# Substitutions in a nanobody designed against a DUF4054 protein

The target was a DUF4054 domain-containing protein from Nostocales, and the sequence used may represent one domain of it.

Target sequence: MITPSDFLANYDEFQTLEESKIQAAINEAAVFCPADVWQDKRALAVSLVTAHILAMRWLQIGAIAASAVQNAKGKDANNRMDSDSWFTGTVWGQQYLQMRRGLPVSGFVI

Starting nanobody (VHH) sequence: EVQLVESGGGLVQPGGSLRLSCAASGRTSKTIISAWFRQAPGQEREFVAGIISINGQKLYADSVRGRFTNSRDNSKNTLYLQMNSLRAEDTAVYYCAATRGFPKGSPSDPEEYQYWGQGTLVTVSS

Backbone model:
Amino acid sequence: MITPSDFLANYDEFQTLEESKIQAAINEAAVFCPADVWQDKRALAVSLVTAHILAMRWLQIGAIAASAVQNAKGKDANNRMDSDSWFTGTVWGQQYLQMRRGLPVSGFVI
Amino acid sequence: EVQLVESGGGLVQPGGSLRLSCAASGRTSKTIISAWFRQAPGQEREFVAGIISINGQKLYADSVRGRFTNSRDNSKNTLYLQMNSLRAEDTAVYYCAATRGFPKGSPSDPEEYQYWGQGTLVTVSS
Repeated sequence: MITPSDFLANYDEFQTLEESKIQAAINEAAVFCPADVWQDKRALAVSLVTAHILAMRWLQIGAIAASAVQNAKGKDANNRMDSDSWFTGTVWGQQYLQMRRGLPVSGFVI
Repeated sequence: EVQLVESGGGLVQPGGSLRLSCAASGRTSKTIISAWFRQAPGQEREFVAGIISINGQKLYADSVRGRFTNSRDNSKNTLYLQMNSLRAEDTAVYYCAATRGFPKGSPSDPEEYQYWGQGTLVTVSS
């Protein structure tokens, strides 16, 4: 399993986040990336889902901070959609879905 | 490194319109917020408008909401600010700014932005 240092080596836009939050996102991401399915692509898949989770959390917090700047109507992360719709919320989640679609194991191909 | 170059400033009458451009080059893929700030003489830099790259969400200061529209053309790496219904208090040097990554604090805080253009002057005067 990748470490926070492994993640940040390629995703240094997340370097301002606490390491404990990055580790928690990696642990959550692993649930979406079973080793028997992803095999040699697992590290990349976990990295993409980690980035997606961190970005979606930041968007929820950032919408609160942006309300202090703009008299905004509030932009919520819409968690009412199914899990694939949630992944479309960032470029990293979209890349994950695209990679999952391309896996040779049946049942994951669209 | 990211380089930002603003253009489009000038003299305009109250009620007029002006469009600013900010051409970005370099490692722009790591930028999370691209924004416009302005600074009038004797004042601190003030957040005007921004765009969050992750989802395209647009941010506006209350003083410009409804009059200014920001947008981004990703194919040209260019940020735009359309300024309508201009007022004398909009007179300022306008700066384009970008974050290196995810900011820790408010998008309105200029200390959150690592990359800055040189500015373009907008004067609103009869």

The site on the target was largely helical. One part comprised Asn10, the acidic pair Asp12 and Glu13, Phe14 and Gln15, followed by loop residues Thr16 and Leu17. A more hydrophobic part comprised Ala55, Trp58, Leu59, Gly89 and Trp92 in helices, with Ala66, Ala68, Val69, Ala72 and Thr90 in loops.

All structures and binding effects described here were computed, not measured. Each variant was compared with the baseline, the best design up to that point. Residues are numbered sequentially along each chain, not by an antibody scheme.

## Ile52Ala

In the starting design, binder Ile52 in CDR2 lay against target Trp58 and Leu59. Shortening it to alanine pushed predicted binding downward. Ala52 made no lasting contact with the target and the nanobody shifted position, probably because a methyl group could not reach this hydrophobic surface. Ile52 was retained.

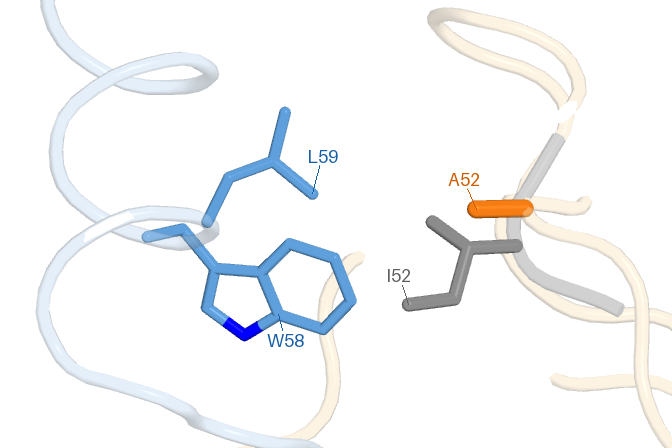
Ile52Ala is shown with the old side chain in gray, the new one in orange, and target Trp58 and Leu59 in blue. Each close-up shows one of several predicted models, with close polar atoms joined by dashes; a bond that most other predictions lack is treated as absent in the text.

## Phe102Tyr

Binder Phe102 in CDR3 sat among target Glu13, Phe14, Ala55, Trp58 and Trp92, while its backbone formed hydrogen bonds with Thr16 and the backbone of Glu13. When tyrosine was introduced, the predicted result was a severe impairment of binding. The nanobody could no longer be placed reliably on the target. A plausible reason is that the largely nonpolar pocket offered neither room nor a partner for the added hydroxyl. Phe102 was kept.

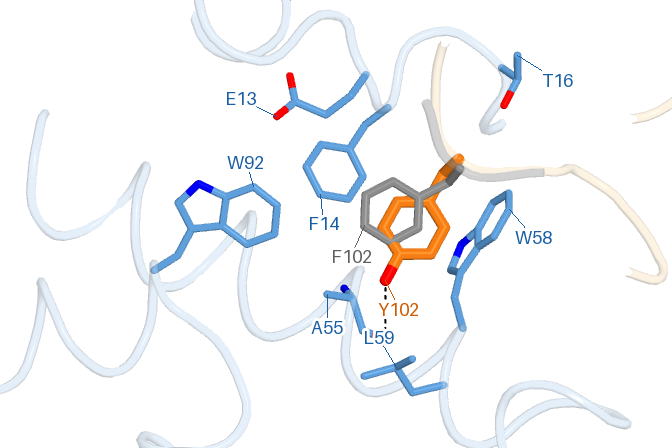
Phe102Tyr is shown with target Glu13, Phe14, Thr16, Ala55, Trp58, Leu59 and Trp92.

## Ile33Ala

The next substitution, Ile33Ala, truncated a CDR1 side chain that touched target Trp58. Relative to the baseline, predicted affinity was greatly lowered, and no dependable binding arrangement emerged. Nonpolar bulk at this position may have helped to seat the loop against the tryptophan. The substitution was discarded.

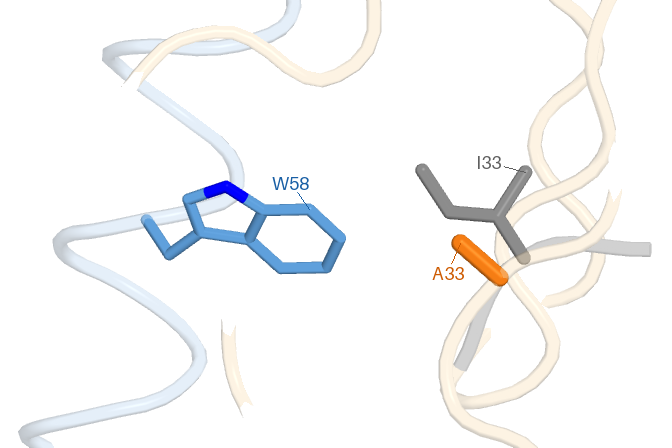
Ile33Ala is shown with target Trp58.

## Ile33Leu

Binder Ile33, beside target Trp58, was then exchanged for its isomer leucine. This variant was predicted to engage the target less strongly than the baseline did. Leu33 still reached Trp58, but neighboring binder Ile32 traded its contact with Trp58 for one with target Glu13. Together with the larger loss for alanine, this suggested that both the size and the branching of isoleucine mattered. The starting design remained the baseline.

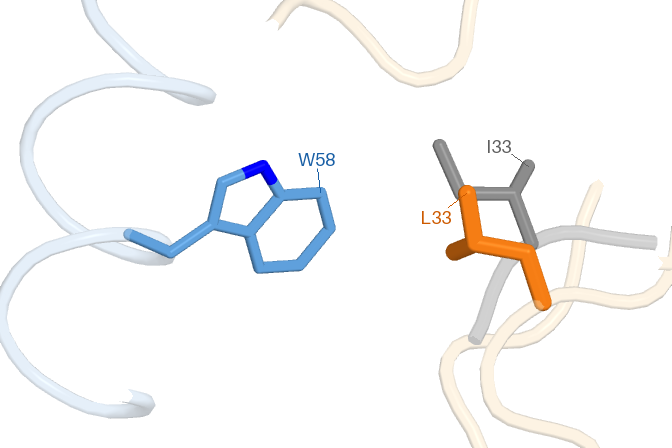
Ile33Leu is shown with target Trp58.

## Thr31Ile

Binder Thr31 in CDR1 had no persistent contact with the target. Its replacement by isoleucine appeared beneficial to modeled binding. Ile31 did not engage the target either, so the contacts did not explain the gain, although an effect on loop conformation was possible. Thr31Ile was carried into the new baseline.

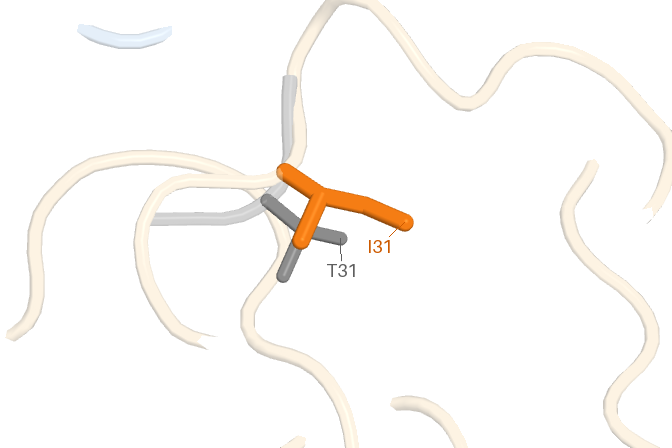
Thr31Ile is shown, with no target residue close enough to be drawn.

## Gly101Tyr

Binder Gly101 in CDR3 only grazed target Glu13. Introducing tyrosine gave an improvement in predicted binding. The new residue lay across target Asp12, Glu13, Gln15 and Thr16. Elsewhere, binder Lys30 lost its packing against Glu13, and binder Ile32 lost contact with target Trp58. The ring probably outweighed these losses by covering surface that glycine had left open. Gly101Tyr joined Thr31Ile in the baseline.

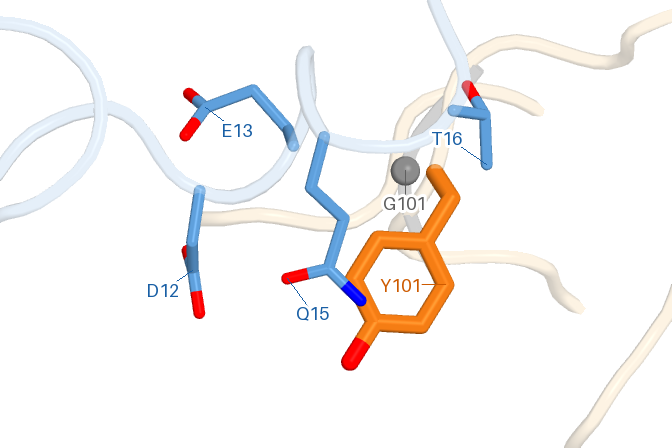
Gly101Tyr is shown with target Asp12, Glu13, Gln15 and Thr16.

## Arg100Lys

In this baseline, binder Arg100 in CDR3 formed a salt bridge with target Asp12. Substituting lysine moved computed binding downward. Although still positively charged, Lys100 did not form the bridge and merely brushed target Glu13. Binder Lys30 also lost its hydrogen bond to the backbone of target Asn10. The longer reach and broad guanidinium group of arginine were probably needed for the pairing, and Arg100 stayed.

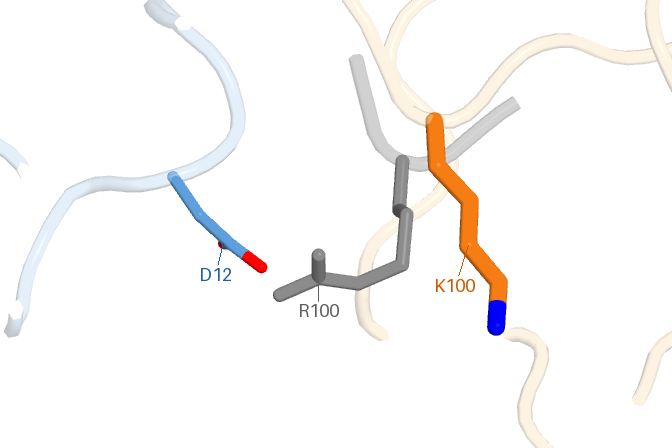
Arg100Lys is shown with target Asp12.

## Ile52Ala on the Thr31Ile+Gly101Tyr baseline

Binder Ile52 still rested on target Trp58 and Leu59. When alanine was introduced in this background, the prediction was a large impairment of binding. Ala52 scarcely reached target Leu59, and the nanobody shifted. Binder Ile54 picked up contact with that leucine, but binder Lys30 lost its salt bridges to target Asp12 and Glu13 and its hydrogen bond to Asn10. Ile52 therefore seemed to support an orientation on which polar contacts elsewhere depended, and it was again retained.

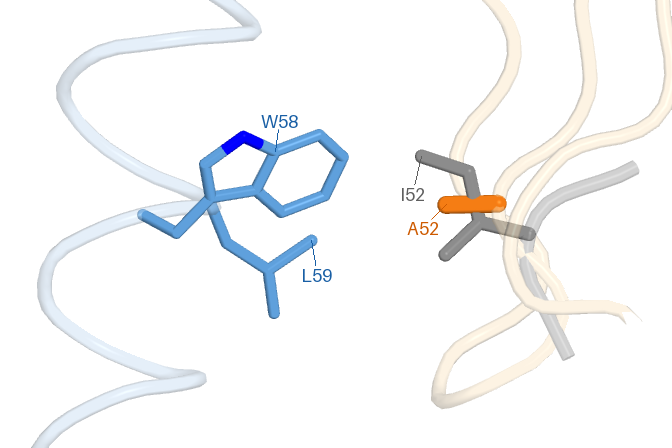
Ile52Ala is shown with target Trp58 and Leu59.

## Asn55Gly

Asn55Gly removed a CDR2 side chain that leaned on target Leu59. Compared with the baseline, expected affinity was lowered. Gly55 made only glancing contact with target Gly89. Binder Gln57 took up contact with target Leu59, while binder Lys30 lost its hydrogen bond to target Asn10. Lost packing and a more flexible loop may both have contributed. The baseline was unchanged.

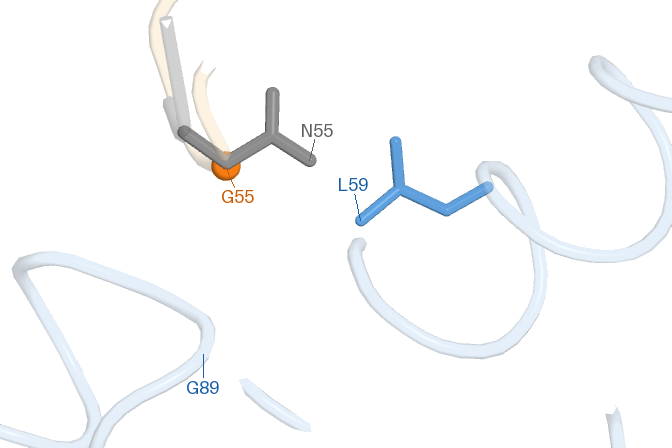
Asn55Gly is shown with target Leu59 and Gly89.

## Lys104Tyr

Binder Lys104 in CDR3, which lay against target Thr16, was replaced by tyrosine. The variant was predicted to engage the target far less strongly than the baseline did. Tyr104 still touched Thr16, so the contacts left this large loss unexplained. Removal of a positive charge near an acidic part of the target was one possible cause. Lys104 was kept.

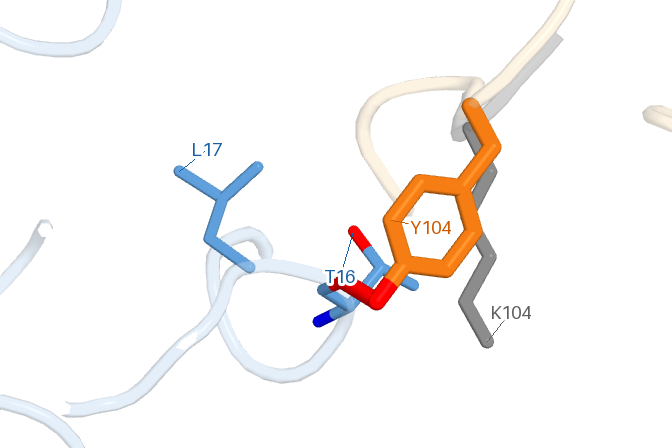
Lys104Tyr is shown with target Thr16 and Leu17.

## Ile32Tyr

Binder Ile32 in CDR1 contacted target Glu13 at this stage. Tyrosine in its place appeared strongly detrimental to predicted binding. The position of the nanobody became uncertain, so no new contacts could be assigned. The long, rigid side chain may have been too large for the space between CDR1 and the target. The substitution was not carried forward.

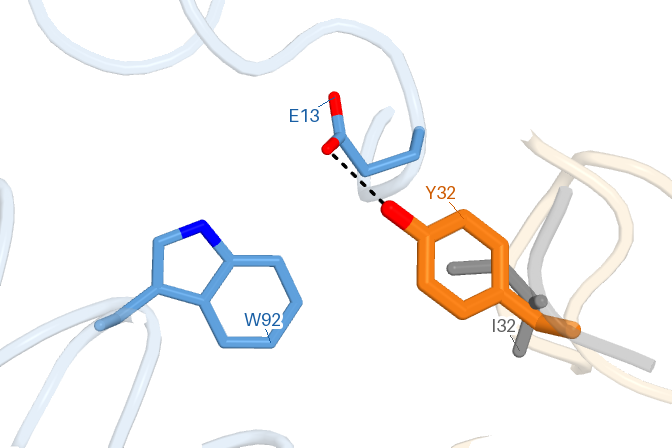
Ile32Tyr is shown with target Glu13 and Trp92.

## Ser34Met+Thr99Ser+Pro103Leu

This variant combined Ser34Met in CDR1 with Thr99Ser and Pro103Leu in CDR3. Binder Ser34 and Thr99 had no sustained target contact, whereas Pro103 lay against target Trp58 and hydrogen-bonded to it through the backbone. Introducing the three substitutions produced an improvement in computed binding.

Leu103 preserved the packing and the hydrogen bond, and Met34 and Ser99 remained without regular target contact. Binder Lys30 regained packing against target Glu13, and binder Ile32 returned to Trp58 as Ile33 lost contact with it. The loops may have settled into a better fit, but no substitution could be credited individually. All three entered the baseline.

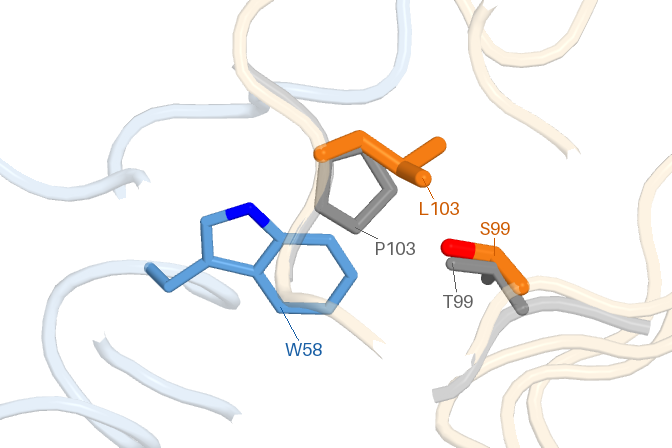
Pro103Leu and Thr99Ser are shown with target Trp58.

## Ile52Leu+Phe102Tyr+Lys104Leu

Ile52Leu, Phe102Tyr and Lys104Leu were made together. Beforehand, binder Ile52 touched target Trp58 and Leu59, and binder Lys104 touched target Thr16. Binder Phe102 held its backbone hydrogen bonds and its pocket, which now included target Leu17. The combination drove predicted binding sharply downward and left no trustworthy model of the complex. Phe102Tyr alone had done the same in the starting design and was a likely contributor, but the effects of the leucines could not be separated. None of the three was kept.

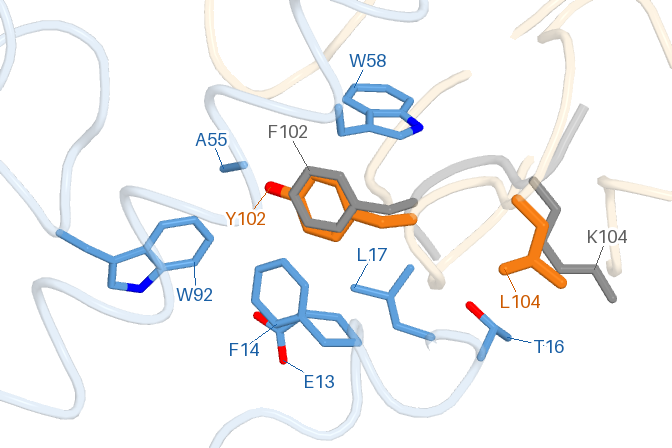
Phe102Tyr and Lys104Leu are shown with target Glu13, Phe14, Thr16, Leu17, Ala55, Trp58 and Trp92.

## Tyr101Trp

Binder Tyr101 covered target Asp12, Glu13, Gln15 and Thr16. With tryptophan introduced, the computed verdict for binding was impairment. Trp101 stayed against Glu13, Gln15 and Thr16 but no longer met Asp12, suggesting that the bulkier indole matched this polar surface less well than the phenol ring. Tyr101 was retained.

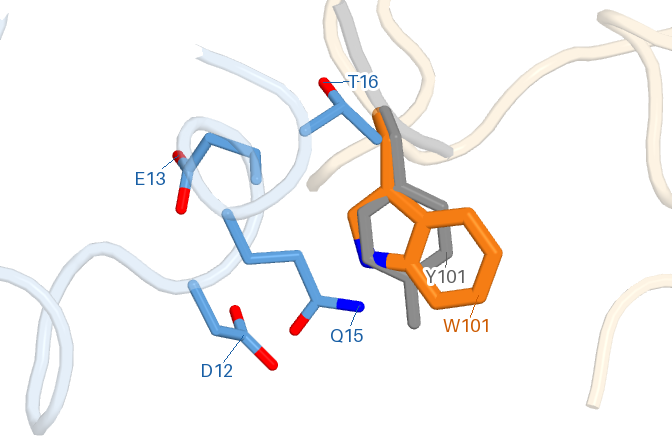
Tyr101Trp is shown with target Asp12, Glu13, Gln15 and Thr16.

## Tyr101Asp

Tyr101Asp replaced the same ring, lying over target Asp12, Glu13, Gln15 and Thr16, with a short acidic side chain. Relative to the baseline, predicted affinity was much lower. Asp101 formed a hydrogen bond to Gln15 and touched Thr16 but lost contact with Asp12 and Glu13. The new bond probably could not offset the smaller covered area and repulsion from the acidic pair. The baseline again kept Tyr101.

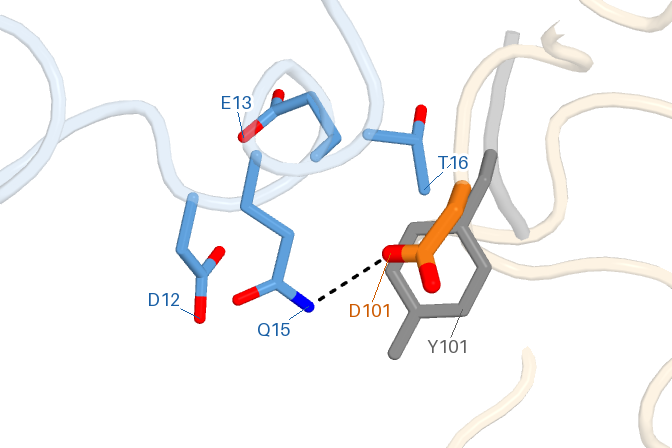
Tyr101Asp is shown with target Asp12, Glu13, Gln15 and Thr16.

## Ile54Tyr

Binder Ile54 in CDR2, which rested against target Trp58 and Thr90, was changed to tyrosine. This variant was modeled as engaging the target far less strongly than the baseline did. Tyr54 itself was well connected: it touched target Ala55, Trp58, Thr90 and Trp92, hydrogen-bonded to the Ala55 backbone, and formed a backbone-to-backbone hydrogen bond with Val91. Binder Ile33 and Leu103 also gained contact with target Trp58 and Thr16, respectively.

However, binder Ile52 came away from target Trp58 and Leu59, and Leu103 lost its backbone hydrogen bond to Trp58. Accommodating the ring apparently displaced interactions worth more than those it added. Ile54 was retained.

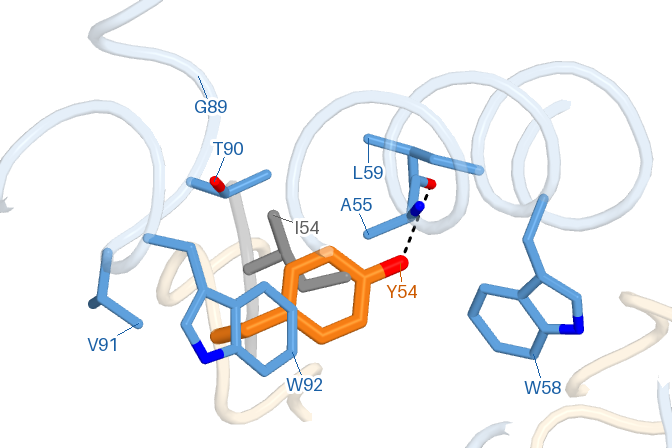
Ile54Tyr is shown with target Ala55, Trp58, Leu59, Gly89, Thr90, Val91 and Trp92.

## Thr31Ile+Ser34Met+Thr99Ser+Gly101Tyr+Pro103Leu

The best design overall carried these five substitutions. It was predicted to bind far better than the starting nanobody, and its interface was modeled with confidence.

Final sequence: EVQLVESGGGLVQPGGSLRLSCAASGRTSKIIIMAWFRQAPGQEREFVAGIISINGQKLYADSVRGRFTNSRDNSKNTLYLQMNSLRAEDTAVYYCAASRYFLKGSPSDPEEYQYWGQGTLVTVSS

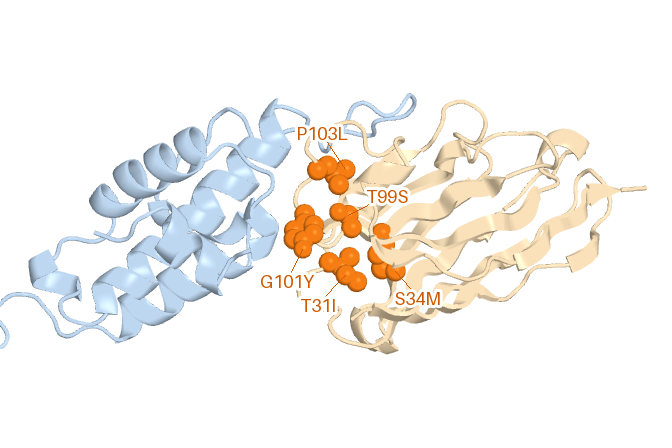
The whole final complex is shown with the target in pale blue, the binder in pale orange, and side chains that differ from the start as orange spheres.

## What the predictions favored against this target

The predictions favored a close nonpolar fit around target Trp58 and Leu59. Binder position 102 favored phenylalanine over tyrosine in the pocket lined by target Phe14, Leu17, Ala55, Trp58 and Trp92. Isoleucine outperformed every alternative tried at binder positions 32, 33, 52 and 54, although Ile33 no longer touched Trp58 in the final design. Binder Asn55, against target Leu59, was preferred to glycine, and either proline or leucine at binder position 103 supplied packing and a backbone hydrogen bond to Trp58. Binder Leu59 and Pro107 touched target Val69 and Ala66, respectively, but were not varied.

Near target Asp12 and Glu13, the predictions favored positive charge and aromatic cover. Binder Lys30, also never varied, formed salt bridges to this acidic pair. Arginine was preferred to lysine at binder position 100, tyrosine to glycine, tryptophan or aspartate at 101, and lysine to tyrosine at 104. Thr31Ile and the combined Ser34Met+Thr99Ser+Pro103Leu were also favored, for less clear reasons.

The changes most disfavored in the predictions were alanine at binder positions 33 or 52, aspartate at 101, and tyrosine at 32, 54, 102 or 104. Tyrosine improved modeled binding where it replaced a glycine over open surface, but impaired it wherever it replaced a residue already seated against the target.